# Mutating a nanobody against ThiS

The target was the sulfur carrier protein ThiS from Moorella: MKVLLNGREEDVPTSVTIEQLLNSKKITPGAVIVVVNSEVVKRELWPDFVIKEQDQVEVIRIVGGG

The binder began as this 122-residue nanobody: QVQLVESGGGLVQAGASLRLSCAASGSSPSIRVKRVGWYRQAPGKQRELVAAIREVTGSTNYADSVKGRFTISRDRAKNMVYLQMNSLKPEDTAVYYCNFRYIYRATLSSSWGQGTQVTVSS

A model of the two together, with the target as the first chain:
Amino acid sequence: MKVLLNGREEDVPTSVTIEQLLNSKKITPGAVIVVVNSEVVKRELWPDFVIKEQDQVEVIRIVGGG
Amino acid sequence: QVQLVESGGGLVQAGASLRLSCAASGSSPSIRVKRVGWYRQAPGKQRELVAAIREVTGSTNYADSVKGRFTISRDRAKNMVYLQMNSLKPEDTAVYYCNFRYIYRATLSSSWGQGTQVTVSS
């Protein structure tokens, strides 16, 4: 299915969760915040947050010293 | 946001079977179901978990008192949750409530049905 990931269209598996998406891209969970459709999704919800077609997903790296 | 309607309750004799149904409606693009389940409350007692199923993995959890007798199932296409209750006992007498736990606008929420009465006579 098609989603917008950081402003670019990307094909992802249907029924993929935020947790699974980050794992597939080898992203350390503590290193990022995730925003879906302008809402911050807390890390504890990622295993159950199924990404839907045309979701706007932003994965934002947490920068130390911020 | 999620509206739930239970059905299938009634009065039965001990040893009988019943199947409870829960119809969910009120969809939104923002809703992600986390867990669905059944709870029950007998008069004068606290509401207790009977059975739950995690949406993503399909893993189930049952109260010890119902293991081997009750089965929860999920039909995502029809947005239904079922509870098959076999070998019913008088101690299963309660109001049974459907519960959806879901993520809406990145916040964890719950919806409950109105309940359906199950009465098991000896």

The site on ThiS combined hydrophobic residues (V41, L45, F49, V50), acids (E39, D48, D55) and the basic K52. Most lay in loops, though L45 and D48 were helical. Residues are numbered sequentially along each chain, without an antibody numbering scheme.

All structures, and all gains, losses and ties in binding, were computed rather than measured. Each mutant was built on the best design so far, the incumbent, and compared with it.

## R54→K

The short version for R54→K: binding was predicted to be worse. In CDR2, R54 had formed a salt bridge with target D48. Lysine kept the charge, but the mutant could not be placed reliably on the target. Arginine's longer reach and broad guanidinium group may have suited that carboxylate better. R54 stayed.

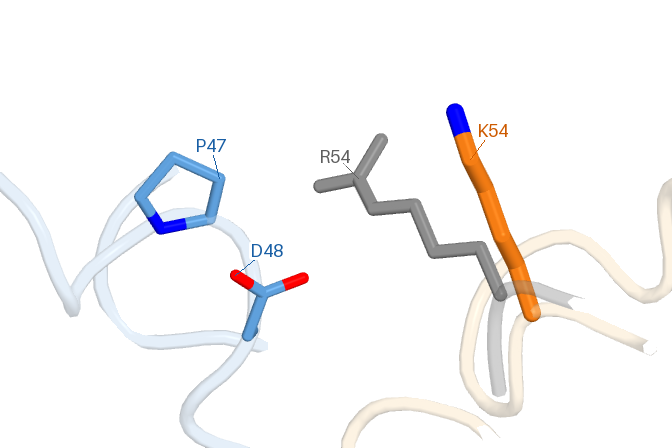
R54→K beside target P47 and D48, with the old side chain gray, the new one orange and target residues blue, as in all the close-ups. Each close-up shows one of several predicted models, with close polar atoms joined by dashes; the discussion ignores those that don't recur across predictions.

## A106→S

A106→S weakened predicted binding. In CDR3, A106 had rested against target V41, a small nonpolar contact. The serine mutant gave no dependable model of the complex, so its contacts were unknown, but a hydroxyl plausibly made a poorer neighbor for valine. The starting design remained the incumbent.

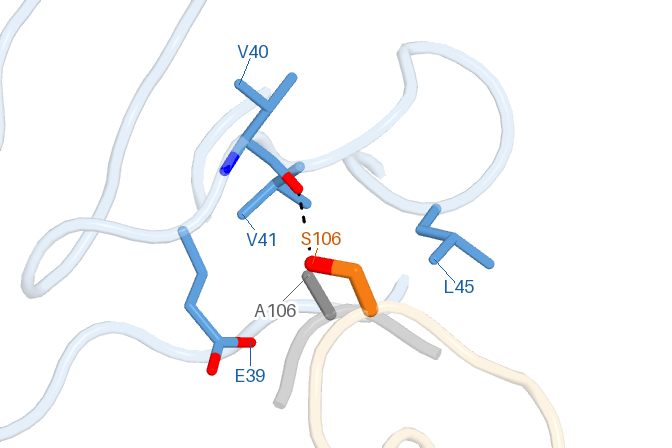
A106→S with target E39, V40, V41 and L45.

## K34→A

Versus the incumbent, K34→A was predicted to bind better. In CDR1, K34 had both packed against target D48 and formed a salt bridge with it. Alanine kept the packing and gave up the bridge, while a close approach of like charges, between binder R32 and target K52, disappeared.

Binder R54 already paired with D48, so the lysine may have added more crowding and desolvation cost than attraction. A34 was carried forward.

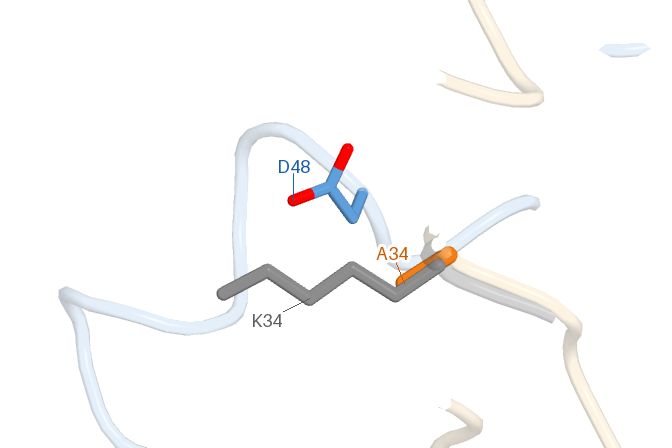
K34→A next to target D48.

## A106→S on the A34 background

With A106→S in place, the target was predicted to be engaged less well than by the new incumbent. This time the contacts could be read: serine still touched target V41 and added a hydrogen bond to the backbone of target V40. That bond may not have repaid the cost of taking a hydroxyl out of water. Alanine, favored on both backgrounds, stayed.

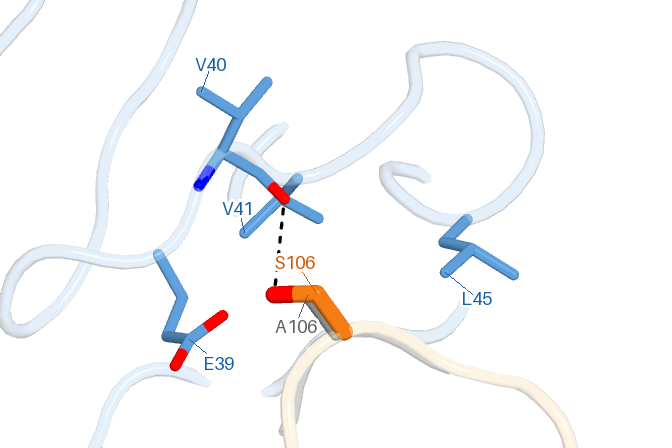
A106→S on the A34 background, with target E39, V40, V41 and L45.

## S28→E

For S28→E, the short version was no real change in predicted binding. This CDR1 position only grazed target K52, whether it held serine or glutamate, so the new acid gained no salt bridge. Elsewhere, binder R105 lost its salt bridge to target E39, which suggested that this pair contributed little. The mutation was not kept.

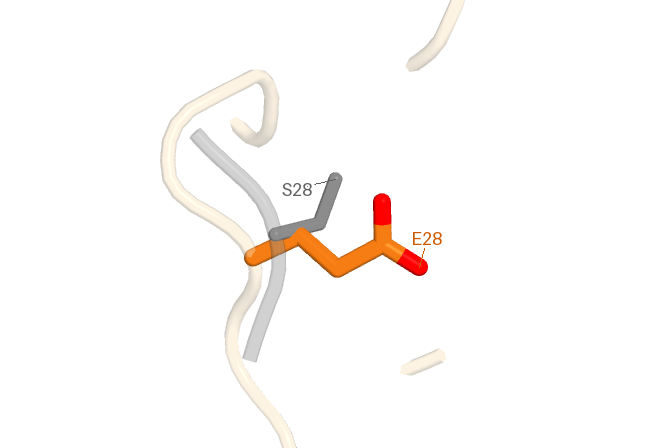
S28→E, with no target residue near enough to be drawn.

## R32→L

R32→L sharply weakened predicted binding. In CDR1, R32 had lain against target F49 and K52, hydrogen-bonded to the backbone of target V50 and formed a salt bridge with target D55. The leucine mutant had no trustworthy placement on ThiS. Leucine offered a hydrocarbon surface, but its side chain could replace neither the hydrogen bond nor the charge. R32 stayed.

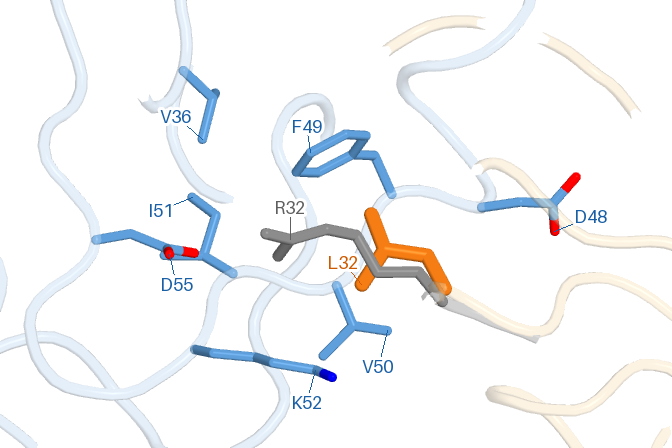
R32→L laid onto the earlier design's pose, with target V36, D48, F49, V50, I51, K52 and D55.

## V56→M

Compared with the incumbent, V56→M was expected to bind far worse. In CDR2, V56 had fitted against target T17 and D48, and with methionine the binding geometry became uncertain. Valine is compact and branched, so the longer, more flexible chain may have overfilled a shallow contact. V56 stayed.

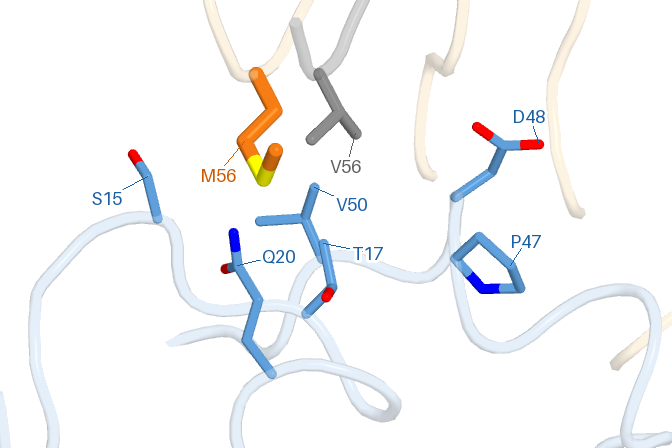
V56→M among target S15, T17, Q20, P47, D48 and V50.

## R32→P

With R32→P in place, modelled engagement of the target was far poorer than the incumbent's, and no credible complex emerged. Proline had neither the length to span target F49 and K52 nor polar side-chain groups for target V50 and D55. Its ring may also have constrained CDR1. It was discarded.

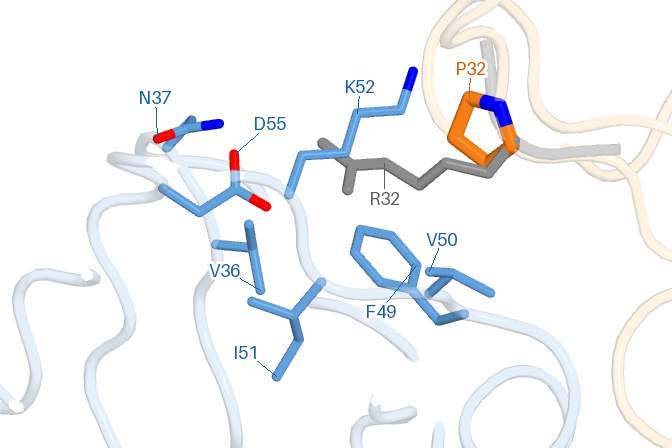
R32→P laid onto the earlier design's pose, with target V36, N37, F49, V50, I51, K52 and D55.

## R32→H

The short version for R32→H: much worse predicted binding. How this mutant would sit on ThiS was unresolved. Histidine can donate a hydrogen bond, but it is shorter than arginine and mostly uncharged at neutral pH. It probably could not bridge the target's V50 backbone and D55 as R32 had. The incumbent stood.

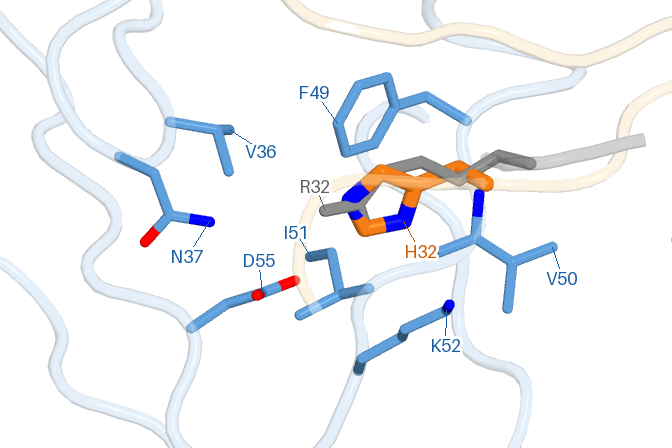
R32→H with target V36, N37, F49, V50, I51, K52 and D55.

## R32→Y

R32→Y greatly weakened computed binding and left the docking in doubt. An aromatic ring could in principle have packed against target F49. However, tyrosine brought no positive charge for target D55, and its rigid ring may have been unable to follow arginine's path. It was not kept.

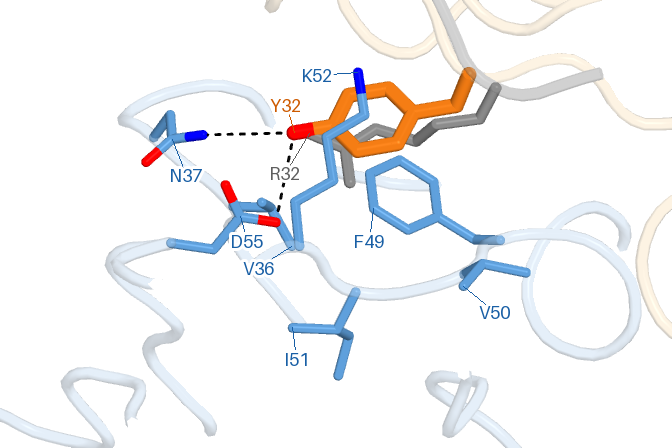
R32→Y with target V36, N37, F49, V50, I51, K52 and D55.

## A34→P

Against the incumbent, A34→P was predicted to bind far worse. Alanine had packed against target D48, whereas the proline mutant yielded no reliable arrangement. Proline is fairly small, but it removes the backbone NH and restricts backbone angles, which may have distorted the end of CDR1. A34 stayed.

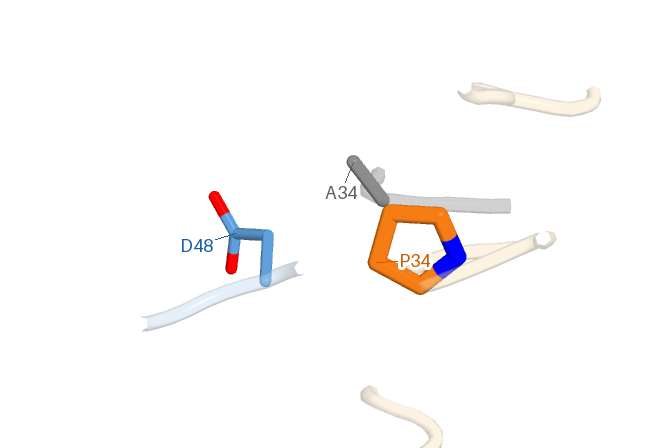
A34→P next to target D48.

## R32→K

With R32→K in place, the target was expected to be engaged far less well, again without a convincing model of the complex. Lysine preserved the positive charge, so charge alone appeared insufficient. Arginine's flat guanidinium donates hydrogen bonds in several directions, and probably served the target's V50 backbone and D55 together in a way that a single amine could not. R32 stayed.

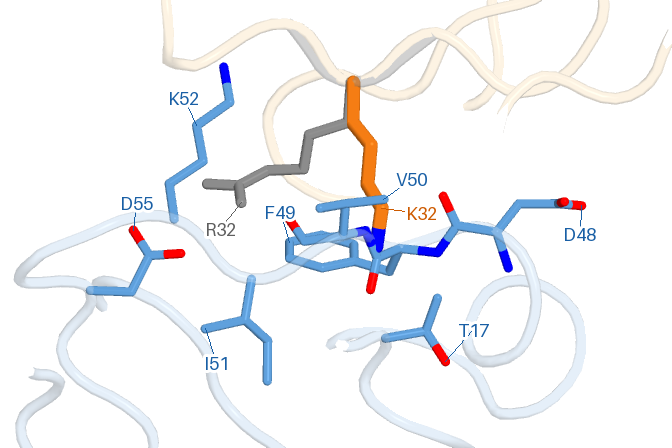
R32→K laid onto the earlier design's pose, with target T17, D48, F49, V50, I51, K52 and D55.

## P29→H

For P29→H, the short version was better predicted binding. In CDR1, P29 had held target K52 through a backbone hydrogen bond. Histidine retained that bond, packed against K52 and formed a hydrogen bond with target D55.

The imidazole seemed well matched to this spot, offering a flat face to the lysine and a donor to the neighboring acid. The incumbent now carried H29 and A34.

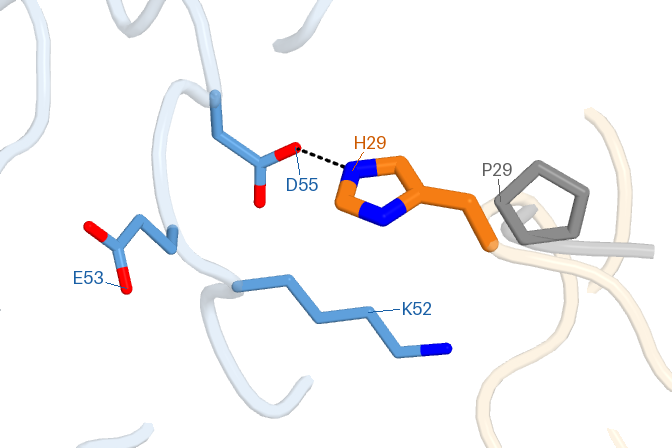
P29→H with target K52, E53 and D55.

## V33→I

V33→I had essentially no effect on predicted binding. Both valine and isoleucine at this CDR1 position made only glancing contact with target D48. The extra carbon apparently found nothing useful to pack against, and V33 was retained.

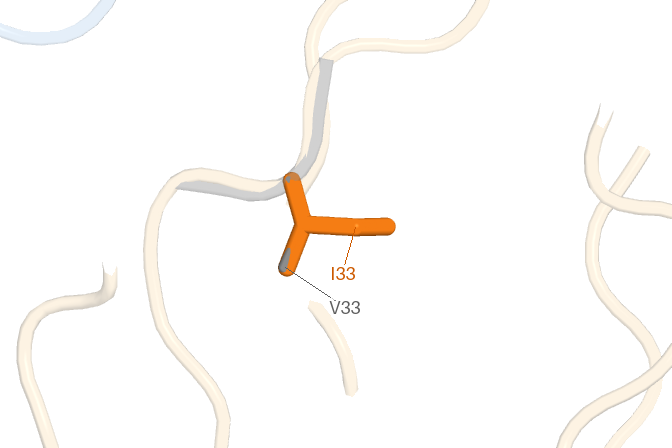
V33→I, with no target residue within drawing distance.

## A34→Y

Versus the incumbent, A34→Y was computed to bind far worse. Tyrosine still packed against target D48, but CDR2 suffered: binder V56 lost its packing on D48, and binder R54 lost a hydrogen bond that it had been making to the backbone of target P47. A new contact between binder L108 and target L45 did not compensate.

The bulky ring probably displaced its neighbors. Together with the lysine and proline results, this suggested that position 34 needed a small residue with an ordinary backbone. A34 stayed.

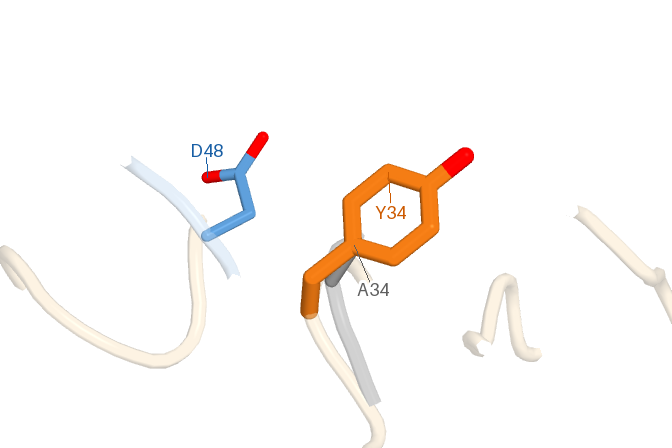
A34→Y next to target D48.

## Y104→D

With Y104→D in place, the target was predicted to be engaged better than by the incumbent. Neither residue at this CDR3 position made lasting contact with ThiS, but binder L108 came to pack against target L45.

Aspartate may have shifted the loop's conformation. The contacts did not fully explain the gain, since the same L108 contact had appeared in the much poorer A34→Y mutant. D104 joined H29 and A34 in the incumbent.

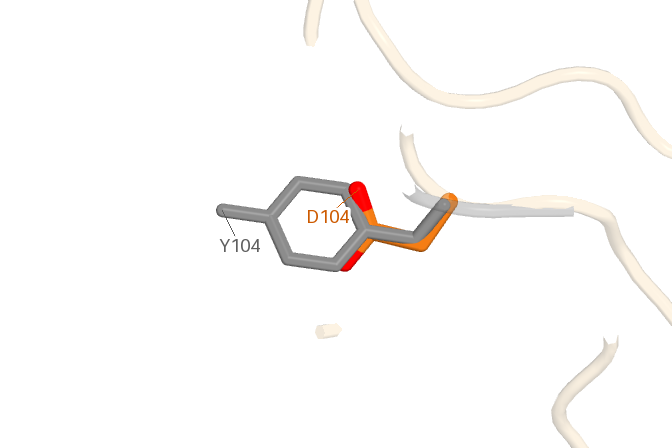
Y104→D, with no target residue close enough to show.

## I31→F

The short version for I31→F: worse predicted binding. Isoleucine and phenylalanine at this CDR1 position both made a backbone hydrogen bond to target K52, so the contacts did not account for the loss. The larger ring may have fitted the loop less well. I31 stayed.

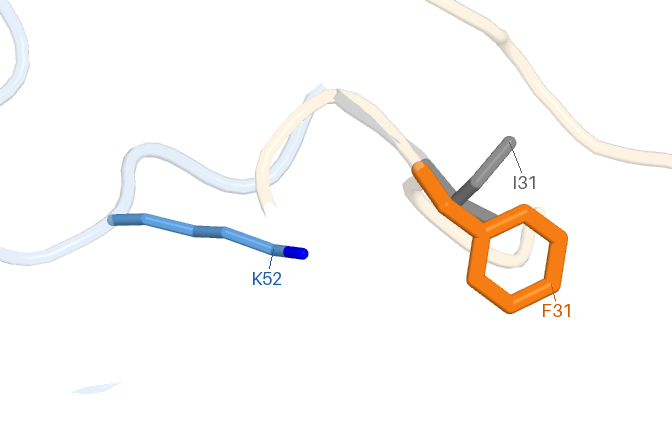
I31→F beside target K52.

## The final design and what ThiS favors

The best design combined K34→A, P29→H and Y104→D. It was predicted to bind far better than the starting nanobody, with a confidently modelled interface.

Its sequence was: QVQLVESGGGLVQAGASLRLSCAASGSSHSIRVARVGWYRQAPGKQRELVAAIREVTGSTNYADSVKGRFTISRDRAKNMVYLQMNSLKPEDTAVYYCNFRYIDRATLSSSWGQGTQVTVSS

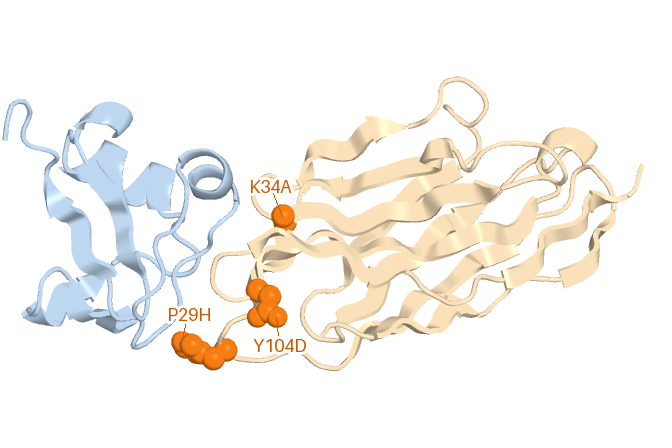
The final complex, with ThiS pale blue, the nanobody pale orange and the side chains that differ from the start as orange spheres.

Above all, the predictions favored arginine at binder position 32, reaching across target F49 and K52 to the V50 backbone and D55. Every replacement tried, even lysine, fared far worse. Histidine at 29 reinforced the same patch, while binder S28, H29 and I31 held target K52 through backbone hydrogen bonds.

Around target D48, the predictions favored arginine at binder position 54 for the salt bridge, flanked by a small alanine at 34 and a compact valine at 56. In CDR3, nonpolar side chains covered the hydrophobic surface: A106 on target V41, and I103 and L108, neither of them mutated, on target L45, with I103 also reaching target D48 and F49. Aspartate at 104 helped the prediction without steady contact of its own.

The models argued against lysine in place of R32 or R54, bulk or proline at 34, methionine at 56, serine at 106 and phenylalanine at 31. The mutations at the marginal positions 28 and 33 offered no predicted gain.